# A two-helix minibinder for a roundworm C-type lectin domain

The site considered here mixes several kinds of chemistry in a small area. A short helix exposes aromatic and aliphatic side chains beside polar ones, and the surrounding loops carry both positive and negative charges. A binder must cover the nonpolar surface while compensating any polar groups that it takes away from water.

The target is a C-type lectin domain-containing protein from Ascaridoidea, with the sequence: MLRSIVVILVCAAFANAQRCPSGWFTSPISKNLCYNFTISRANFFLASDTCQQMNPRSSLATITNVFENAALRAFALNFDEKPLAWIGLNDVAENGEWIWLNGNQSVFKKWAPGYPKSEPNALCVAMNSITGLWVNKDCATRLPFFCSSDQFIYQDNFTTTTALRAKRVS

The starting binder has 63 residues, forming two helices and a tail: MSSLSPEERRAALAEYRAELRRVRRELEAAGASEAEIRERTDRLFARWMRRILGRDPAADDDD

Predicted complex (target, then binder):
Amino acid sequence: MLRSIVVILVCAAFANAQRCPSGWFTSPISKNLCYNFTISRANFFLASDTCQQMNPRSSLATITNVFENAALRAFALNFDEKPLAWIGLNDVAENGEWIWLNGNQSVFKKWAPGYPKSEPNALCVAMNSITGLWVNKDCATRLPFFCSSDQFIYQDNFTTTTALRAKRVS
Amino acid sequence: MSSLSPEERRAALAEYRAELRRVRRELEAAGASEAEIRERTDRLFARWMRRILGRDPAADDDD
């Protein structure tokens, strides 16, 4: 209780006021889901690691419905880049199953016409921000990328030396 | 039909992701630029994808 006096004042404000940390934007349909768009270009797995460096619970974005897809598309349209950006869908095991990196079981798909293509090494999925439709690409391709996470609320409760030990407030 | 079972492919992918994180951390500590990190991690990716898939990544869609 006494340990909480100082921490309560700071944590209560953060727990009630902020759903997403600075640089992340809130899902229009899920209060606890946050997204980030990064214009730095990276291969699929470096992009995923970059998401985790920003937040250990995040990954390349998981998209489970048309509203999430539209939100990511709308945000990416604000950038003057080539239209492709990584999302978390992949078949890196090359077993014919497209899976989300975070293990989400959603079967929602938004493939562009004629996709997925049967090309060697085209095992990772990008969104075209102009159309909102998905294409498969060689995972080595350097692209901008989306991150998503649903674990930010608890990480903002701690602003101590422990945060330095964990790289960031987790 | 790779030489790896689905469980072995998942394990190899987890090893690759741990190695990527370690290599990136070392490069950042050494002051490497973002361009160098991308180039070094691209080479690491190619090495591991050859191990996991049994072949080199294609380069048709670069740039």
């Amino acid at each position: 209780m006494l340990r909480s006096i100082v921490v309560i004042l700071v944590c209560a404000a953060f727990a009630n006021a902020q759903r997403c940390p600075s640089g992340w934007f809130t899902s229009p349909i899920s209060k606890n889901l946050c997204y980030n768009f990064t214009i730095s270009r990276a291969n699929f797995f470096l992009a995923s690691d970059t998401c985790q460096q920003m937040n250990p619970r995040s990954s390349l974005a998981t998209i489970t419905n048309v509203f999430e897809n539209a939100a990511l598309r709308a945000f990416a349209l604000n950038f003057d880049e080539k239209p492709l950006a990584w999302i978390g869908l992949n078949d890196v095991a090359e077993n014919g199953e497209w899976i989300w990196l975070n293990g989400n079981q959603s079967v929602f798909k938004k493939w562009a016409p004629g996709y997925p293509k049967s090309e060697p090494n085209a095992l990772c999925v990008a969104m075209n921000s102009i159309t909102g439709l998905w294409v498969n690409k060689d995972c080595a391709t350097r692209l901008p990328f989306f991150c998503s996470s649903d674990q930010f609320i608890y990480q903002d409760n701690f602003t101590t030396t422990t945060a330095l030990r964990a790289k960031r407030v987790s | 039909m790779s030489s790896l079972s689905p469980e072995e492919r998942r394990a190899a992918l987890a090893e690759y992701r741990a190695e990527l994180r370690r290599v990136r951390r070392e490069l950042e500590a050494a002051g490497a630029s973002e361009a160098e990190i991308r180039e070094r991690t691209d080479r690491l990716f190619a090495r591991w994808m050859r191990r996991i898939l049994g072949r080199d990544p294609a380069a048709d869609d670069d740039d």

All structures and binding outcomes described here are computed, not measured. Each design is made from the best one so far, the incumbent, and compared with it. Mutations always refer to the binder.

## R9K

Binder R9, early in the first helix, rests against A93 in a target loop. When introduced into this binder, R9K is predicted to improve binding greatly, and the design becomes the incumbent.

The lysine keeps the contact with A93 and adds a salt bridge to target E94, while binder T41 loses touch with target L46. Both side chains are positive, so the gain may reflect how well the slimmer lysine places its charge against this loop.

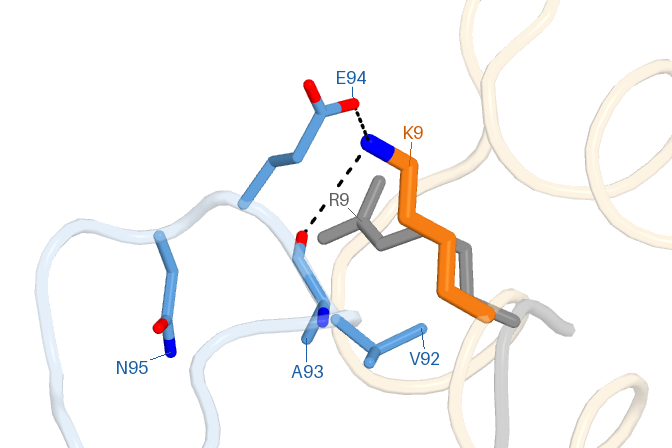
R9K beside target V92, A93, E94 and N95, with the old side chain gray, the new one orange and target residues blue. In every panel, a dashed line is a polar contact in that particular model; the text counts only contacts that most of the models share.

## F45G

Binder F45, in the second helix, lies against the target's own F45 and its C139 and A140. In this model, F45G appears to leave the binder far worse at binding, and it is discarded.

No reliable bound arrangement emerges. Glycine removes the ring from a nonpolar patch and also tends to destabilize helices; either effect could contribute.

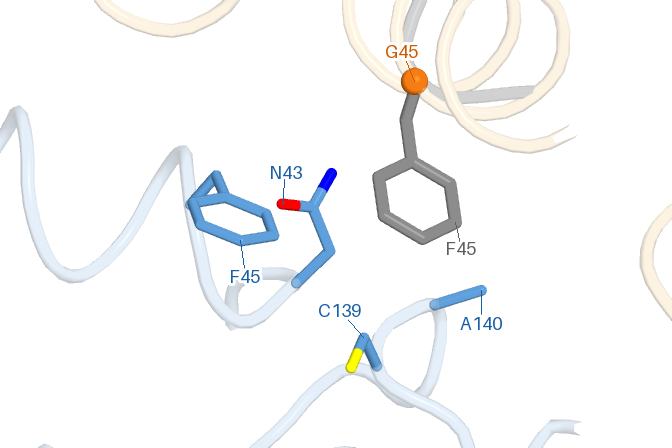
F45G laid onto the earlier pose, with target N43, F45, C139 and A140.

## R24H

Binder R24 reaches from the first helix to the target helix. It touches L46, T50 and Q53, forms a salt bridge with D49, and hydrogen-bonds to T50 and Q53. Following R24H, the binder is predicted to bind more strongly, and this design takes over as incumbent.

Histidine covers the same residues and hydrogen-bonds to D49. Binder R21 now packs against D49, and binder I37 and T41 against L46, although binder L13, R17 and E28 give up contacts. The compact ring may let the helices settle together more comfortably.

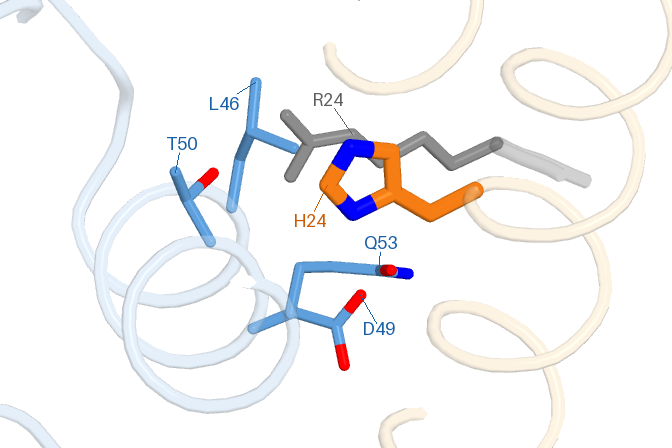
R24H among target L46, D49, T50 and Q53.

## D42H

Binder D42, in the second helix, hydrogen-bonds to target N43 and pairs with the positive charge of target R142. The D42H variant is predicted to be a far weaker binder than the incumbent, which stays.

The model cannot place this variant with confidence. A bulkier, mostly neutral ring is probably a poor substitute for a carboxylate facing arginine.

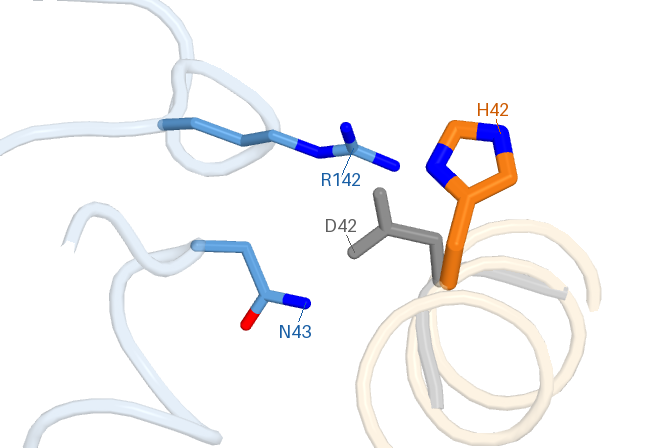
D42H laid onto the earlier pose, with target N43 and R142.

## H24N

Binder H24 sits against target L46, T50 and Q53 and hydrogen-bonds to D49. It seems from the prediction that H24N, when placed in the incumbent, is highly unfavorable to binding, so histidine remains.

Asparagine preserves the hydrogen bond but none of the packing. Binder R21 also loses its salt bridge to target D49, and binder I37 its contact with target L46. A polar link alone appears insufficient at this position.

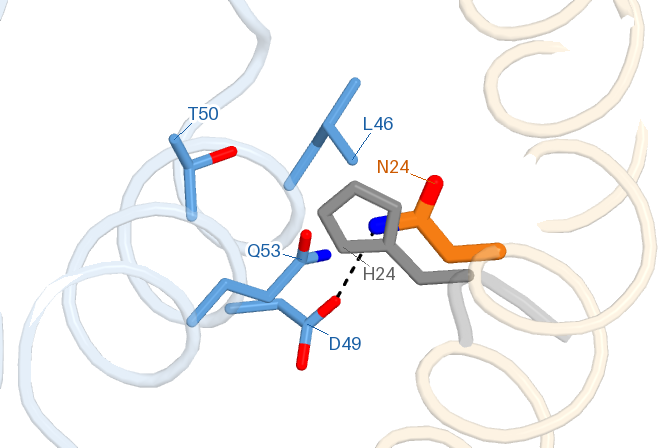
H24N among target L46, D49, T50 and Q53.

## L53Q

Binder L53, at the end of the second helix, touches target E94 and L123. Predicted binding goes down sharply with L53Q, and the mutation is dropped.

The glutamine hydrogen-bonds to target N121 but abandons both earlier partners. An exposed hydrogen bond competes with water and probably cannot repay the loss of nonpolar contact with L123.

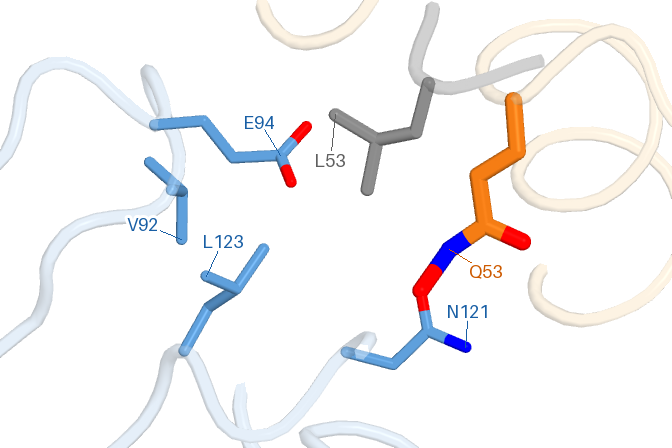
L53Q near target V92, E94, N121 and L123.

## P6S

Binder P6, near the start of the first helix, leans on target N95. When introduced into this binder, P6S has essentially no predicted effect on binding, and the incumbent is retained.

Serine only grazes target A93 and N95, which suggests that the proline's contact at this edge contributes little.

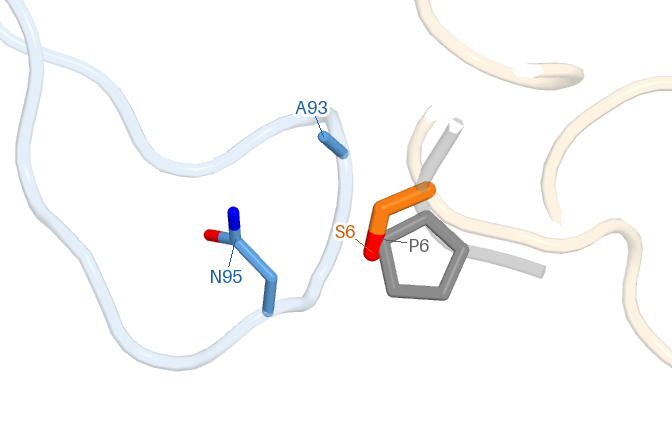
P6S near target A93 and N95.

## R38K/R55Q

Binder R38, in the second helix, lies against target R142 despite their like charges. Binder R55, in the tail, touches target N121. In this model, R38K/R55Q appears to leave the binder much worse at binding, and neither mutation is kept.

The complex has no dependable predicted structure. Arginines can stack through their flat guanidinium groups, which lysine cannot imitate, and glutamine removes a charge from the tail. The loss cannot be assigned to either change alone.

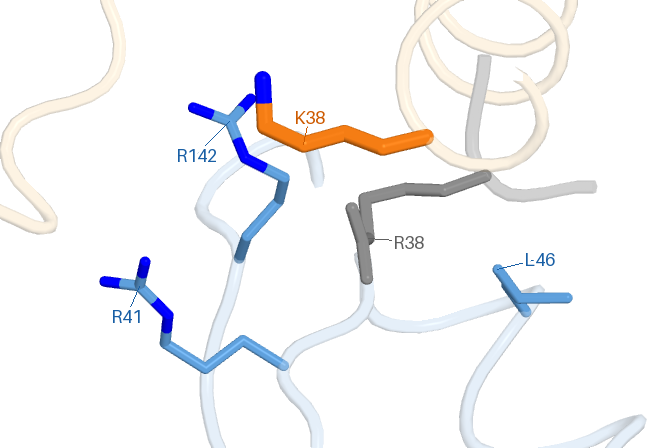
R38K with target R41, L46 and R142.

## L53Y

Binder L53 still contacts target E94 and L123. Following L53Y, the binder is expected to bind about as strongly as before, so leucine stays.

Tyrosine keeps both contacts, extends to target V92 and hydrogen-bonds to its backbone, all without a clear gain. Taken with L53Q, this suggests that the position needs a substantial nonpolar surface against L123, whether aliphatic or aromatic.

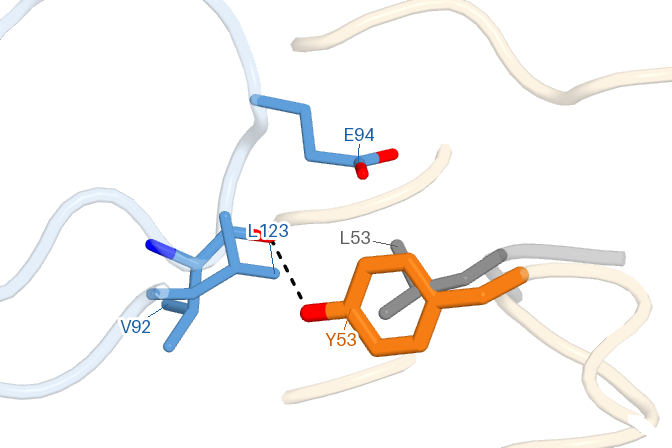
L53Y with target V92, E94 and L123.

## D42N

Binder D42 links target N43 and R142 through its carboxylate. The D42N variant is computed to be a much weaker binder than the incumbent and is set aside.

As with histidine, no convincing complex forms in the model. Asparagine has nearly the size and shape of aspartate, so the missing negative charge is the likeliest explanation common to both results.

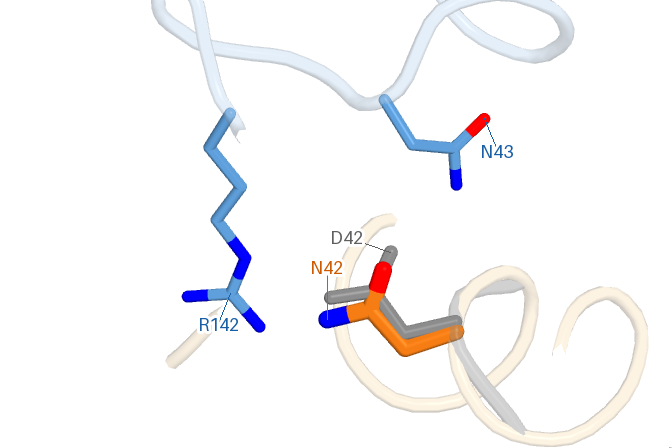
D42N laid onto the earlier pose, with target N43 and R142.

## L20R/E39D

Binder L20, in the first helix, packs against target F45, while binder E39, in the second, only brushes target R142. It seems that L20R/E39D, when placed in the incumbent, is very unfavorable to predicted binding, and the pair is rejected.

The binding geometry becomes uncertain. Placing a charge against the target's aromatic ring and neighboring nonpolar surface is a plausible cause, but the shortened acid at position 39 is not tested separately.

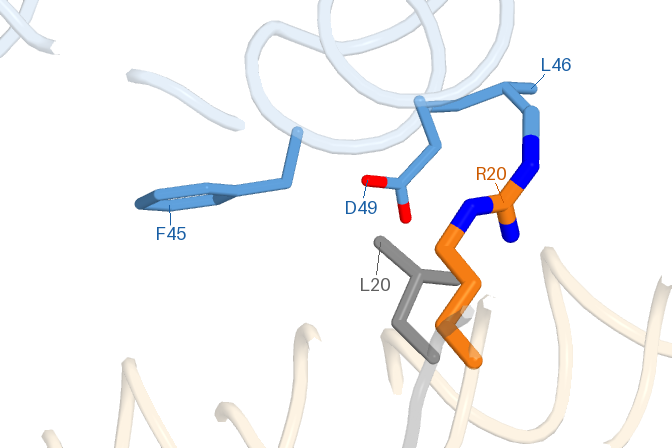
L20R with target F45, L46 and D49.

## A58H/A59Y

In the binder's tail, A58 makes marginal contact with target D138, and A59 has no consistent partner. Predicted binding stays put with A58H/A59Y, as does the incumbent.

Binder H58 forms a backbone hydrogen bond with D138, and Y59 rests on target A140. The cost of ordering a flexible tail may offset whatever these contacts provide.

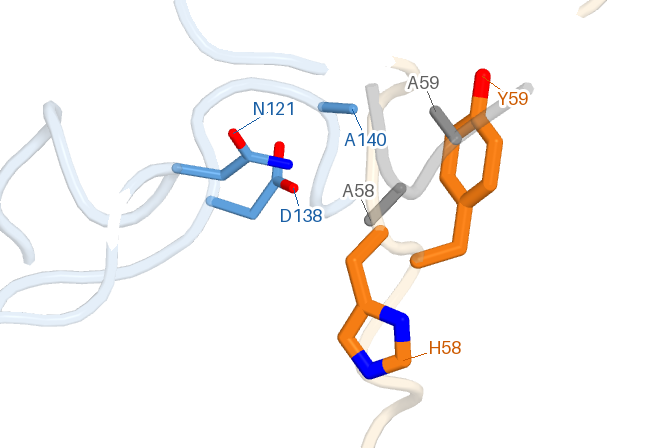
A58H/A59Y near target N121, D138 and A140.

## E34L/R55V

Binder E34, early in the second helix, hydrogen-bonds to target S40, and binder R55 lies against target N121. When introduced into this binder, E34L/R55V is predicted to impair binding severely, and it is not carried forward.

Leucine scarcely reaches S40, and valine finds no lasting partner. Long polar side chains probably suit these polar loops better. Both designs that replace R55 fare badly, but each carries another mutation, so its role remains unproven.

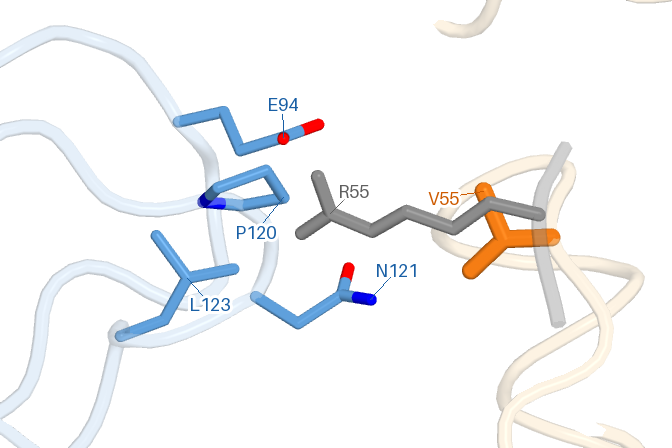
R55V near target E94, P120, N121 and L123.

## D61T/D63E

Binder D61 and D63 lie at the acidic tip of the tail, neither in regular contact with the target. In this model, D61T/D63E appears to leave the binder better at binding, and the design becomes the incumbent.

The new residues also stay clear of the target. Elsewhere, binder K9 trades its salt bridge with target E94 for a hydrogen bond to N95, and binder R10 pairs with E94 instead. Binder L13 regains target F45, while L53 leaves E94. These distant shifts do not clearly explain the gain, and neither mutation can claim it alone.

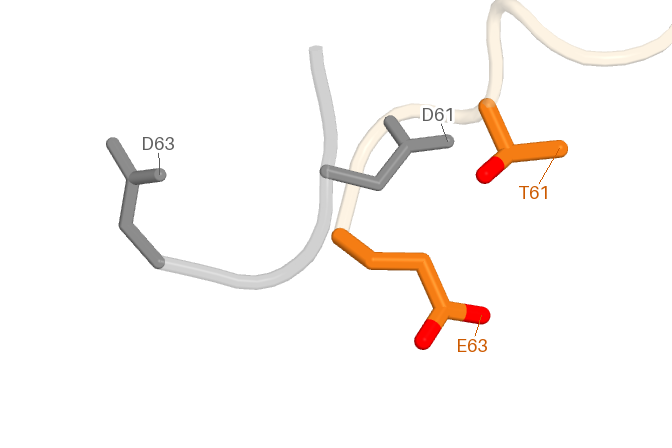
D61T/D63E with the old binder laid onto the new pose, and no target residue close enough to be drawn.

## M49F

Binder M49, in the second helix, has no persistent contact with the target. Following M49F, the binder is predicted to bind more weakly, and methionine is retained.

The ring reaches target N121 and L123, but binder L53 loses its hold on L123. Around target E94, binder K9, L53 and R55 move in as R10 lets go. The larger residue may be displacing a useful leucine contact instead of adding to it.

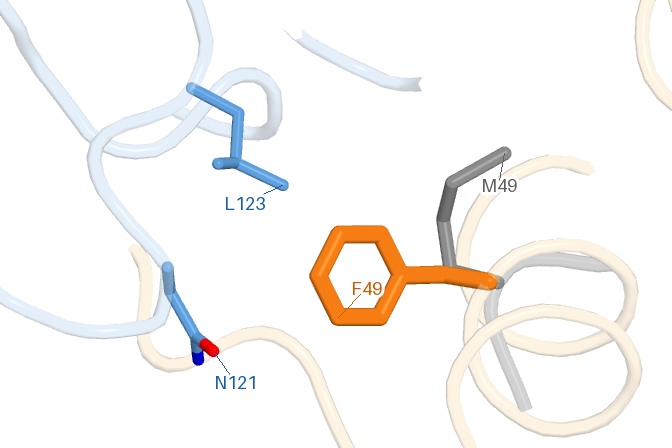
M49F beside target N121 and L123.

## H24R

In the incumbent, binder H24 packs against target L46, T50 and Q53 and hydrogen-bonds to D49 and Q53. The H24R variant, which restores the starting residue, is predicted to be a far weaker binder, so histidine stays.

Arginine recovers its original contacts, including the salt bridge with D49. However, binder R21 no longer packs on D49, and the links from binder K9 to target N95 and from R10 to target E94 disappear, with K9 returning to E94. The arginine's own contacts do not explain the loss; its length may alter how the whole helix sits.

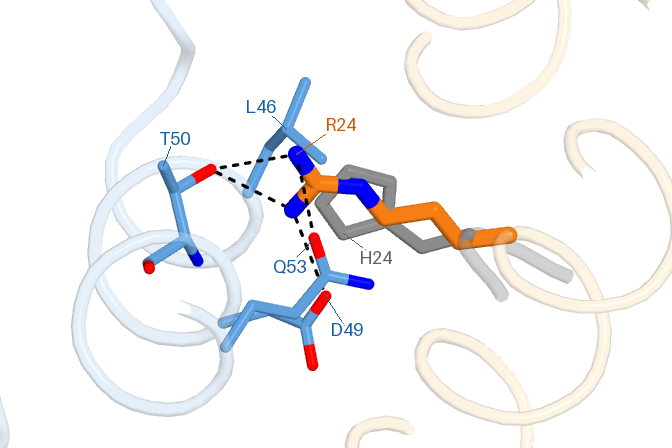
H24R among target L46, D49, T50 and Q53.

## What this target asks of a binder

The best design carries R9K/R24H/D61T/D63E. It is predicted to bind far better than the starting binder, with a confidently modelled interface.

Its sequence is: MSSLSPEEKRAALAEYRAELRRVHRELEAAGASEAEIRERTDRLFARWMRRILGRDPAADTDE

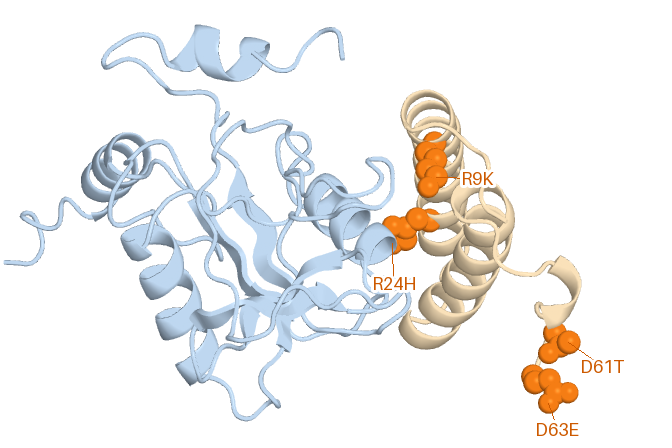
The final complex, with the target pale blue, the binder pale orange and the side chains that differ from the start as orange spheres.

The predictions favor a nonpolar center built around the target's F45 and L46. Binder L13, Y16, R17, L20 and F45 surround the aromatic ring, while I37 and T41 cover the leucine. At binder position 24, histidine is preferred to both arginine and asparagine, combining a compact packing surface with hydrogen bonds to the target helix. Position 53 accepts leucine or tyrosine against target L123.

Around this center, the predictions favor a negative charge at binder position 42, facing target N43 and R142, and lysine over arginine at position 9, beside the target's A93 to N95 loop. Binder L20, E34, R38 and R55 are best kept, though the evidence comes only from paired mutations. The tail tip does better with T61 and E63, for reasons that remain unclear.

The changes to avoid, by these predictions, are neutralizing binder D42, stripping the side chain from binder F45, replacing L53 with a polar amide, and crowding it with an aromatic ring at position 49. An added salt bridge or peripheral contact does not by itself improve predicted binding at this site.